The target was phosphoribosyl-AMP cyclohydrolase: MDKTIDDIDFEKSGGLVPVIVQDANTKEVLTLAYSNRESLELAKKTRKSWFYSRSRNKLWMKGEESGNTQEIKEILVDCDSDAIIYLVEPSGPACHTGERVCFHNELK

The starting antibody Fv (chains H: and L:, each numbered sequentially; target residues carry no prefix) was: VH: QVQLVQSGAEVKKPGASVKVSCKAFGYILSDYDMHWVRQAPGQGLEWVGWIWKSFGVTKYAQKFQGRVTMTRDTSISTAYMELSRLRSDDTAVYYCARDDDSEDYFIMDVWGQGTMVTVSS VL: DIQMTQSPSSVSASVGDRVTIACRASQDISNYLNWYQQRPGKAPQLLIYAADNLQSGVPSRFSGSGSGTDFTLTINSLQPEDFATYYCQQDRSLPLTFGGGTKLEIK

Predicted starting complex, target first:
Amino acid sequence: MDKTIDDIDFEKSGGLVPVIVQDANTKEVLTLAYSNRESLELAKKTRKSWFYSRSRNKLWMKGEESGNTQEIKEILVDCDSDAIIYLVEPSGPACHTGERVCFHNELK
Amino acid sequence: QVQLVQSGAEVKKPGASVKVSCKAFGYILSDYDMHWVRQAPGQGLEWVGWIWKSFGVTKYAQKFQGRVTMTRDTSISTAYMELSRLRSDDTAVYYCARDDDSEDYFIMDVWGQGTMVTVSS
Amino acid sequence: DIQMTQSPSSVSASVGDRVTIACRASQDISNYLNWYQQRPGKAPQLLIYAADNLQSGVPSRFSGSGSGTDFTLTINSLQPEDFATYYCQQDRSLPLTFGGGTKLEIK
């Protein structure tokens, strides 16, 4: 069932929804971030991973500084419309530490 | 009905700055994105940058990064482009163009009349 | 950045002729292509968006076709007001980029 931005339940988590960023080819989970309505609108229009930072109180685009941008191939919405996947083609490491993915440490 | 009216021609010396204005009529400025496009005499069109309808989000062509600033004053329905450290190859007509409100496309559906900026010593 | 190559750079034609203008993208841009007309001394005007959609008020003698990397603007039965420069422009991604233009001149 196709969804629109208006269907997204931003209110459930105080105006934000979690966004899983996943490599469109390898299917690896690259990172998790959060989006408000405005960052989702930008992501859809520009086909780049845009997010909202609570700590900075601002919109931001992955790779804006580094050039390691992520081109969105597809936006998937979960059944309850309260979580999103960006399927992307990354142009470089997804993690600010330089790692390919942010999930590279194990909990023991 | 929908119309963009730009400020008048400017003559500048190398190293100076120019700020071109673009006043919107017949629509609410904050509902649409704005592009700026330039055209050197006898040459083609060159995209300078874009300002999104909200939050002051901008993107500039790499050659202008660090020299161009795009802003808006929605209270007077006016968009601005400021270009600094001018040089002779910045001589061009500068156009503002409204982005249609498409979710998936960048479509420049309404253009201003253009502002000639001449940079000469 | 996506480069747009337009051909020919100029073409001479007579009123009533059929003219085609080609535009090629350096990579697949799906249908993210717009066409503009610029009359001498005037601002560009949108003709076609999303490869093949006529903008409101544009005569039906204009048509666009193509997808992927190769696109065509066609003008059937040229009129005197059609003598202008035509630009293609990709809107697949920022930065937006234009073709070099095709000047259509009266023969």

All structures and effects on binding described here were computed, and none was measured.

## Trial 1: H:K53

The change H:K53->Y replaced a CDR-H2 lysine that only grazed target E41. It came out far behind in the prediction, and the starting design remained the parent. The variant could not be placed reliably on the target. So faint a contact hardly explained the loss, although a positive charge near E41 may have mattered, or the ring may not have fitted.

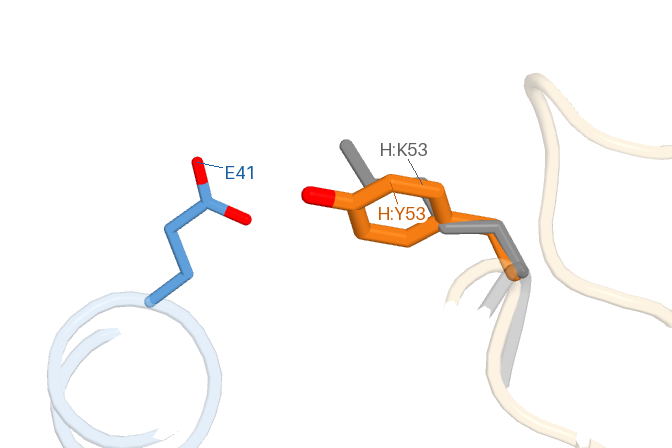
H:K53->Y overlaid on the parent's pose near E41, with the old side chain gray, the new one orange and the target blue. Throughout, dashed lines are the polar contacts of just the one model drawn; the discussion ignores those that don't recur across predictions.

## Trial 2: H:S102 and L:Y32

In H:S102->K/L:Y32->F, the CDR-H3 serine had made a backbone hydrogen bond to K45, and the CDR-L1 tyrosine had rested against R47. The pair was computed to be unfavorable and was dropped. Phenylalanine still met R47, but the lysine found no stable partner, while H:D101 gained a salt bridge to K45. Added positive charge may have suited this basic patch poorly, though neither change was tested alone.

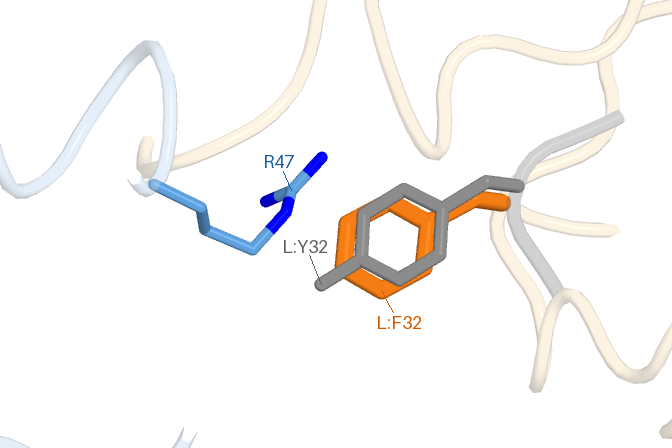
L:Y32->F beside target R47.

## Trial 3: H:D104 and H:F106

H:D104->Y/H:F106->D altered CDR-H3, where the aspartate had formed a salt bridge with K44 and a backbone hydrogen bond to R47, and the phenylalanine had covered K45 and T46. Binding was predicted to weaken greatly. No dependable pose emerged. Losing either the charge pair or the aromatic cover could have been responsible.

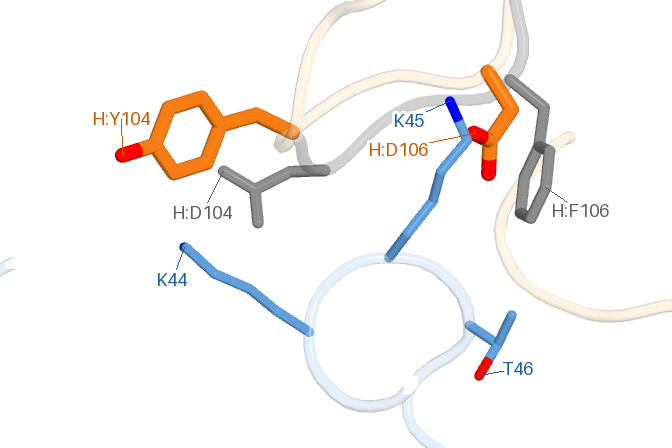
H:D104->Y/H:F106->D superimposed on the parent's pose, with target K44, K45 and T46.

## Trial 4: H:D99

H:D99->S removed a CDR-H3 carboxylate that had paired with K45. The variant was far inferior by the score, and its position on the target was uncertain. Serine is short and neutral, so the result suggested that this salt bridge anchored the interface.

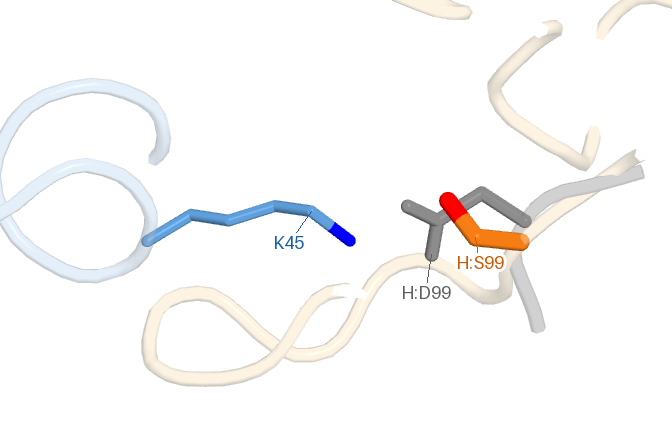
H:D99->S laid over the parent's pose beside target K45.

## Trial 5: H:V57

The CDR-H2 valine replaced in H:V57->Q had nestled against target L42 and W50. This change was computed to be highly unfavorable and left no trustworthy binding geometry. A longer, polar side chain probably matched that hydrophobic surface poorly.

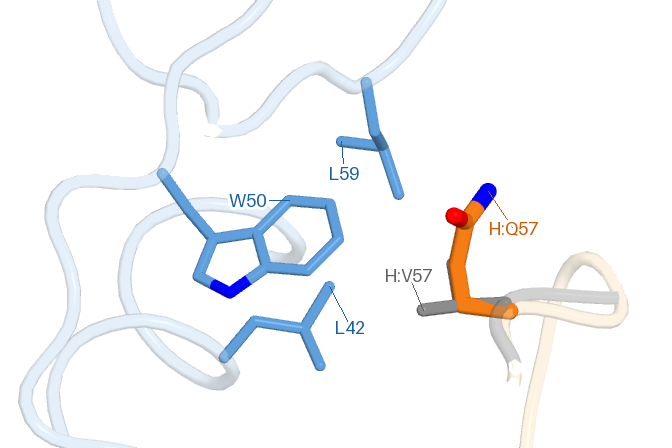
H:V57->Q among target L42, W50 and L59.

## Trial 6: H:E103

H:E103->A shortened a CDR-H3 glutamate that had lain along K44, paired with its charge and shared a backbone-to-backbone hydrogen bond with K45. The variant came out about level in the prediction, and the parent was retained. Alanine kept the packing and the backbone bond. The salt bridge thus appeared dispensable, perhaps because H:D104 also paired with K44.

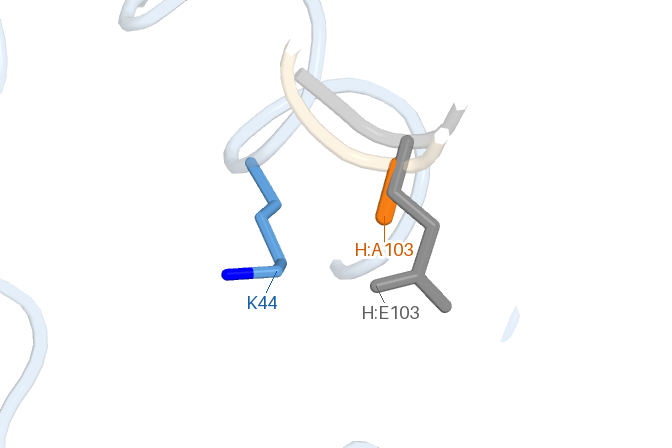
H:E103->A next to target K44.

## Trial 7: H:S102 and L:S93

H:S102->N/L:S93->D replaced the serine with a backbone hydrogen bond to K45 and a CDR-L3 serine with no lasting target contact. The pair came out ahead in the prediction and became the parent.

H:N102 preserved the backbone bond, and L:D93 formed a salt bridge with R47 despite lying near the like-charged E71. Elsewhere, H:W52 reached target L59 and H:K59 paired with E64, while H:D104 lost its bond to R47. Better charge matching may have helped, but the gain could not be assigned to either change.

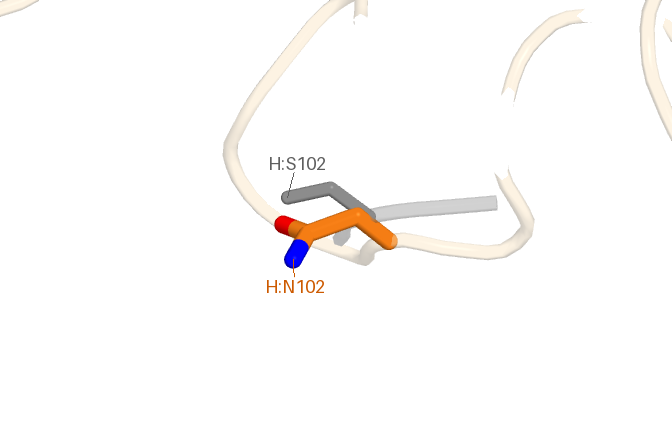
H:S102->N, with no target residue near enough to be shown.

## Trial 8: H:F55 and L:Y32

Before H:F55->L/L:Y32->W, the CDR-H2 phenylalanine had contacted target E38, Y52 and L59, and the tyrosine had both touched and hydrogen-bonded to R47. The variant was inferior by the score and was set aside. Leucine kept E38 and L59, adding a backbone hydrogen bond to E38, but missed Y52. Tryptophan met R47 without the hydrogen bond. H:W52 also lost L59, and H:V57 lost L42. Looser packing, the missing hydroxyl or both plausibly accounted for the decline.

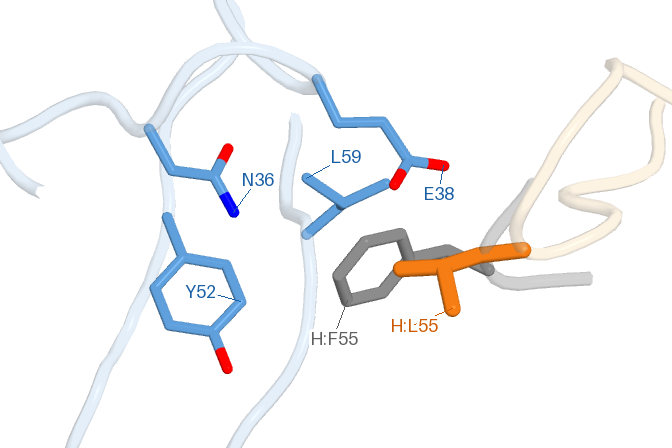
H:F55->L with target N36, E38, Y52 and L59.

## Trial 9: H:N102

H:N102->T exchanged the asparagine that had a backbone hydrogen bond to K45. It was predicted to weaken binding, so asparagine stayed. That bond survived and H:D104 regained its bond to R47, but the salt bridges from H:K53 to E41 and H:D104 to K44 disappeared, as did the H:E103 backbone bond to K45. Threonine branches close to the backbone and may have reshaped the loop.

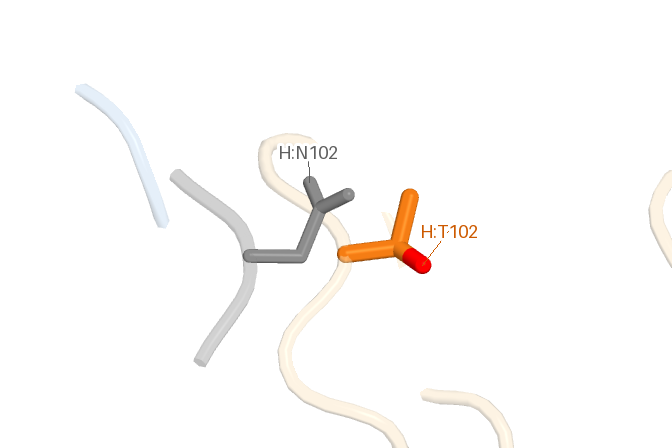
H:N102->T, with no target residue within drawing range.

## Trial 10: H:N102 and L:R92

H:N102->D/L:R92->S changed the same K45-bonded asparagine and a CDR-L3 arginine. The latter had paired with E71 and made a backbone hydrogen bond to R47, while lying near the positive charges of R47 and K73. The combination fell far behind the parent in the prediction.

Both positions kept their backbone bonds, and new links formed to R47 and K48. However, the E71 salt bridge vanished, and CDR-H2 lost contacts with target E41, L42 and L59. Pairing with E71 may have outweighed the arginine's repulsions, although the new aspartate could also have been at fault.

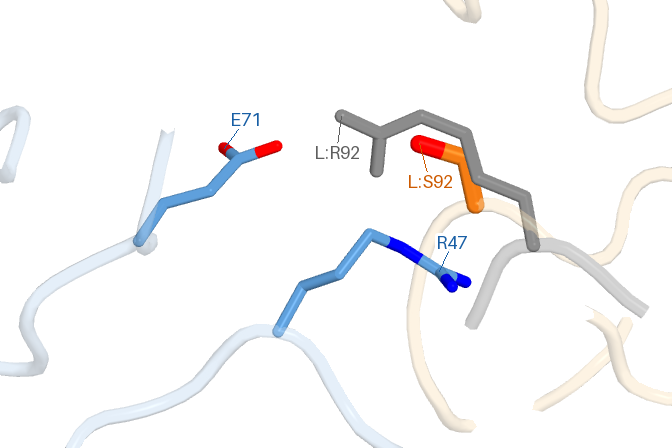
L:R92->S near target R47 and E71.

## Trial 11: H:K59

H:K59->V replaced the CDR-H2 lysine that had formed a salt bridge with E64. The change was computed to be strongly unfavorable. Valine settled against target W50, and H:W50 and L:L94 reached T46, but contacts from H:W52 to L59, H:K53 to E41 and H:E103 to K45 were lost. The new packing apparently could not make up for the long, charged side chain and the arrangement it supported.

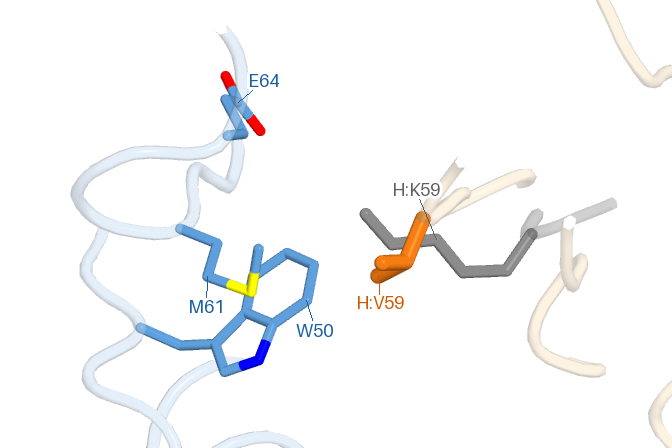
H:K59->V with target W50, M61 and E64.

## Trial 12: H:W52

The CDR-H2 tryptophan in H:W52->F had pressed against target E38, E41, L42 and L59. This change was predicted to strengthen binding and was carried into the new parent. Phenylalanine retained all those partners except E41. H:E103 lost its backbone bond to K45, and L:R92 no longer lay near K73. The smaller ring may have fitted more comfortably against the helix, and reduced repulsion may have contributed.

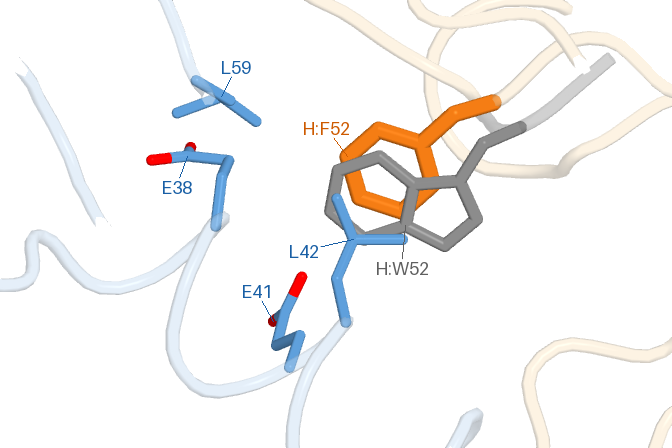
H:W52->F against target E38, E41, L42 and L59.

## Trial 13: H:I28 and L:D91

H:I28->T/L:D91->T involved CDR-H1 and CDR-L3 residues that had no persistent contact with the target. The pair was computed to be roughly neutral and was not adopted. Neither threonine engaged the target, which probably explained the indifference. H:D33 lost its salt bridge to K45 without evident cost.

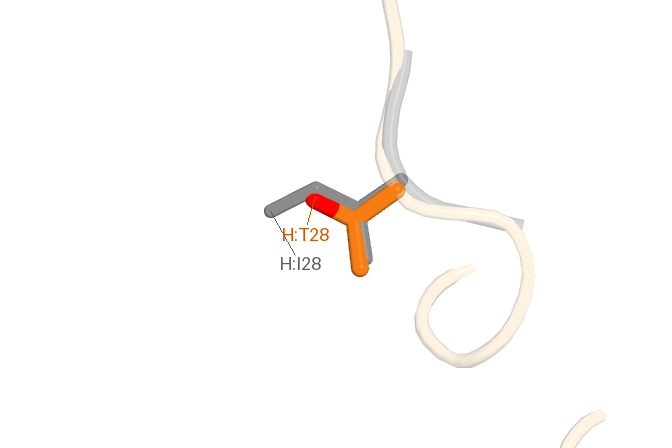
H:I28->T, with no target residue close enough to appear.

## Trial 14: H:F55 and H:Y105

In H:F55->W/H:Y105->D, the phenylalanine had lain against target E38, Y52 and L59, and the CDR-H3 tyrosine had made a backbone hydrogen bond to K45. By the score, the variant was far inferior to the parent.

Tryptophan extended the packing to N57 and K58, aspartate kept the backbone bond, and H:E103 gained contacts with I5 and K45. Yet H:F52 lost target L59, and H:K59 lost target W50 and E64. The bulkier ring may have displaced its neighbors, or another acid may have disturbed the already acidic CDR-H3.

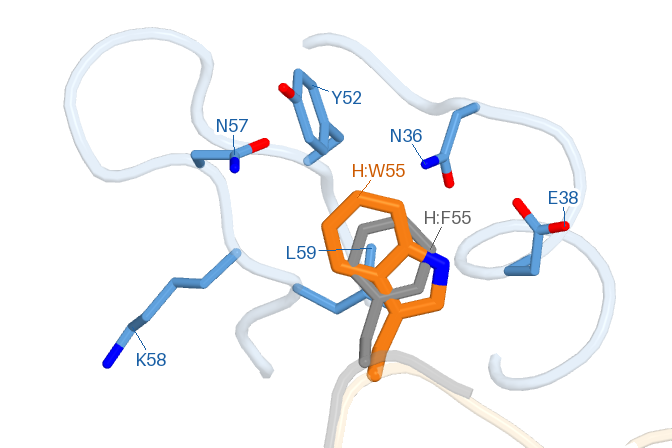
H:F55->W amid target N36, E38, Y52, N57, K58 and L59.

## Trial 15: H:F55

H:F55->G removed the side chain that had touched target E38, Y52 and L59. It came out behind in the prediction. Glycine made no stable contact, H:F52 lost L59, and L:Y32 lost its hydrogen bond to R47. New hydrogen bonds from H:S54 to E38 and H:E103 to K45 apparently did not compensate. The ring probably both covered the target and braced nearby packing.

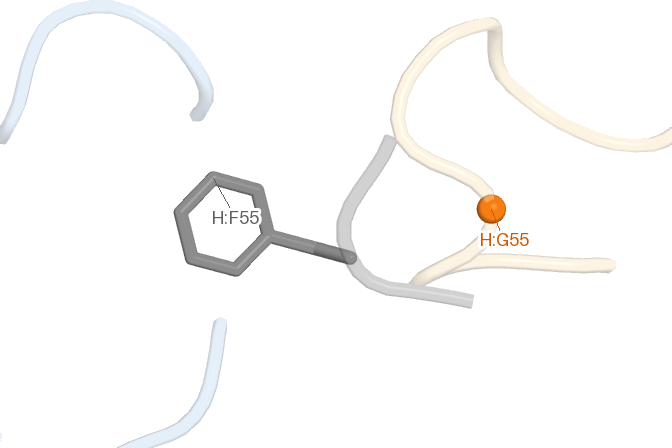
H:F55->G with the parent overlaid on the new pose and no target residue near enough to draw.

## Trial 16: H:Y105 and H:F106

H:Y105->W/H:F106->D changed adjacent residues that had held K45, the first through a backbone hydrogen bond and the second through packing. The pair was predicted to weaken binding severely and yielded no reliable pose. The shared change with trial 3 pointed toward H:F106->D, which removed nonpolar cover from the lysine, but it was never tested alone.

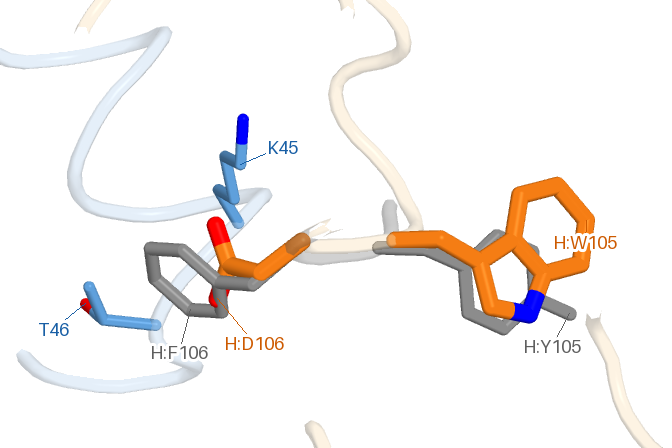
H:Y105->W/H:F106->D placed on the parent's pose beside target K45 and T46.

## Trial 17: H:D100 and L:D93

H:D100->S/L:D93->N neutralized a CDR-H3 aspartate that had brushed K45 and the CDR-L3 aspartate paired with R47. The variant was about equal by the score, and the parent stood. Serine still skimmed K45, asparagine only grazed R47, and H:D33 lost its salt bridge to K45. The charge pair with R47 therefore seemed inessential, a caution against crediting it for the gain in trial 7.

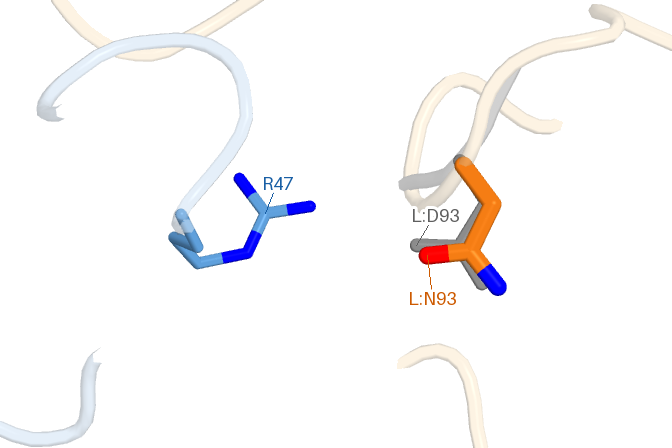
L:D93->N beside target R47.

## The final design and the target's preferences

The best design carried H:W52->F/H:S102->N/L:S93->D and came out far ahead of the start in the prediction, with a confidently modelled interface. Its sequence was: VH: QVQLVQSGAEVKKPGASVKVSCKAFGYILSDYDMHWVRQAPGQGLEWVGWIFKSFGVTKYAQKFQGRVTMTRDTSISTAYMELSRLRSDDTAVYYCARDDDNEDYFIMDVWGQGTMVTVSS VL: DIQMTQSPSSVSASVGDRVTIACRASQDISNYLNWYQQRPGKAPQLLIYAADNLQSGVPSRFSGSGSGTDFTLTINSLQPEDFATYYCQQDRDLPLTFGGGTKLEIK

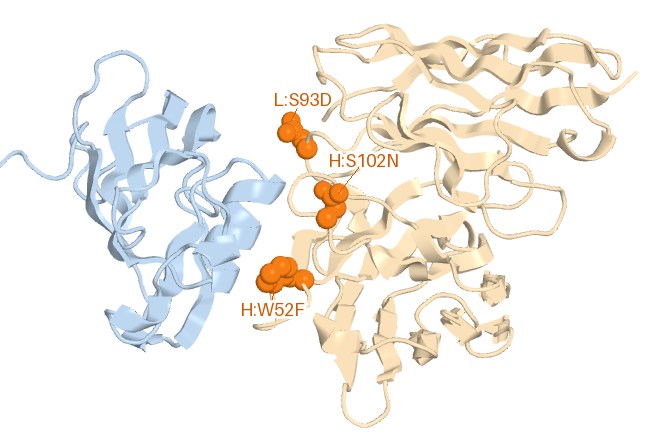
The final complex, with the target pale blue, the binder pale orange and side chains differing from the start as orange spheres.

The predictions favored an acidic CDR-H3 around the target's basic K44 and K45. The clearest requirement was the H:D99 carboxylate on K45, whereas salt bridges from H:E103 and H:D33 seemed expendable. Asparagine was preferred to threonine at H:102. Paired changes gave less direct support for an acid at H:104, an aromatic ring at H:106, tyrosine at L:32 against R47 and arginine at L:92 opposite E71. At L:93, either aspartate or asparagine appeared acceptable.

Against the hydrophobic patch of target L42, W50, Y52 and L59, the predictions favored well-sized nonpolar residues in CDR-H2: phenylalanine at H:52 and H:55, and valine at H:57. Lysines at H:53 and H:59 complemented the flanking E41 and E64. They argued against replacing those lysines with tyrosine and valine, respectively, putting polar glutamine at H:57, stripping the ring from H:55 and, less certainly, placing an acid at H:106. Extra bulk brought no predicted advantage in itself, since phenylalanine surpassed tryptophan at H:52 despite touching less of the target.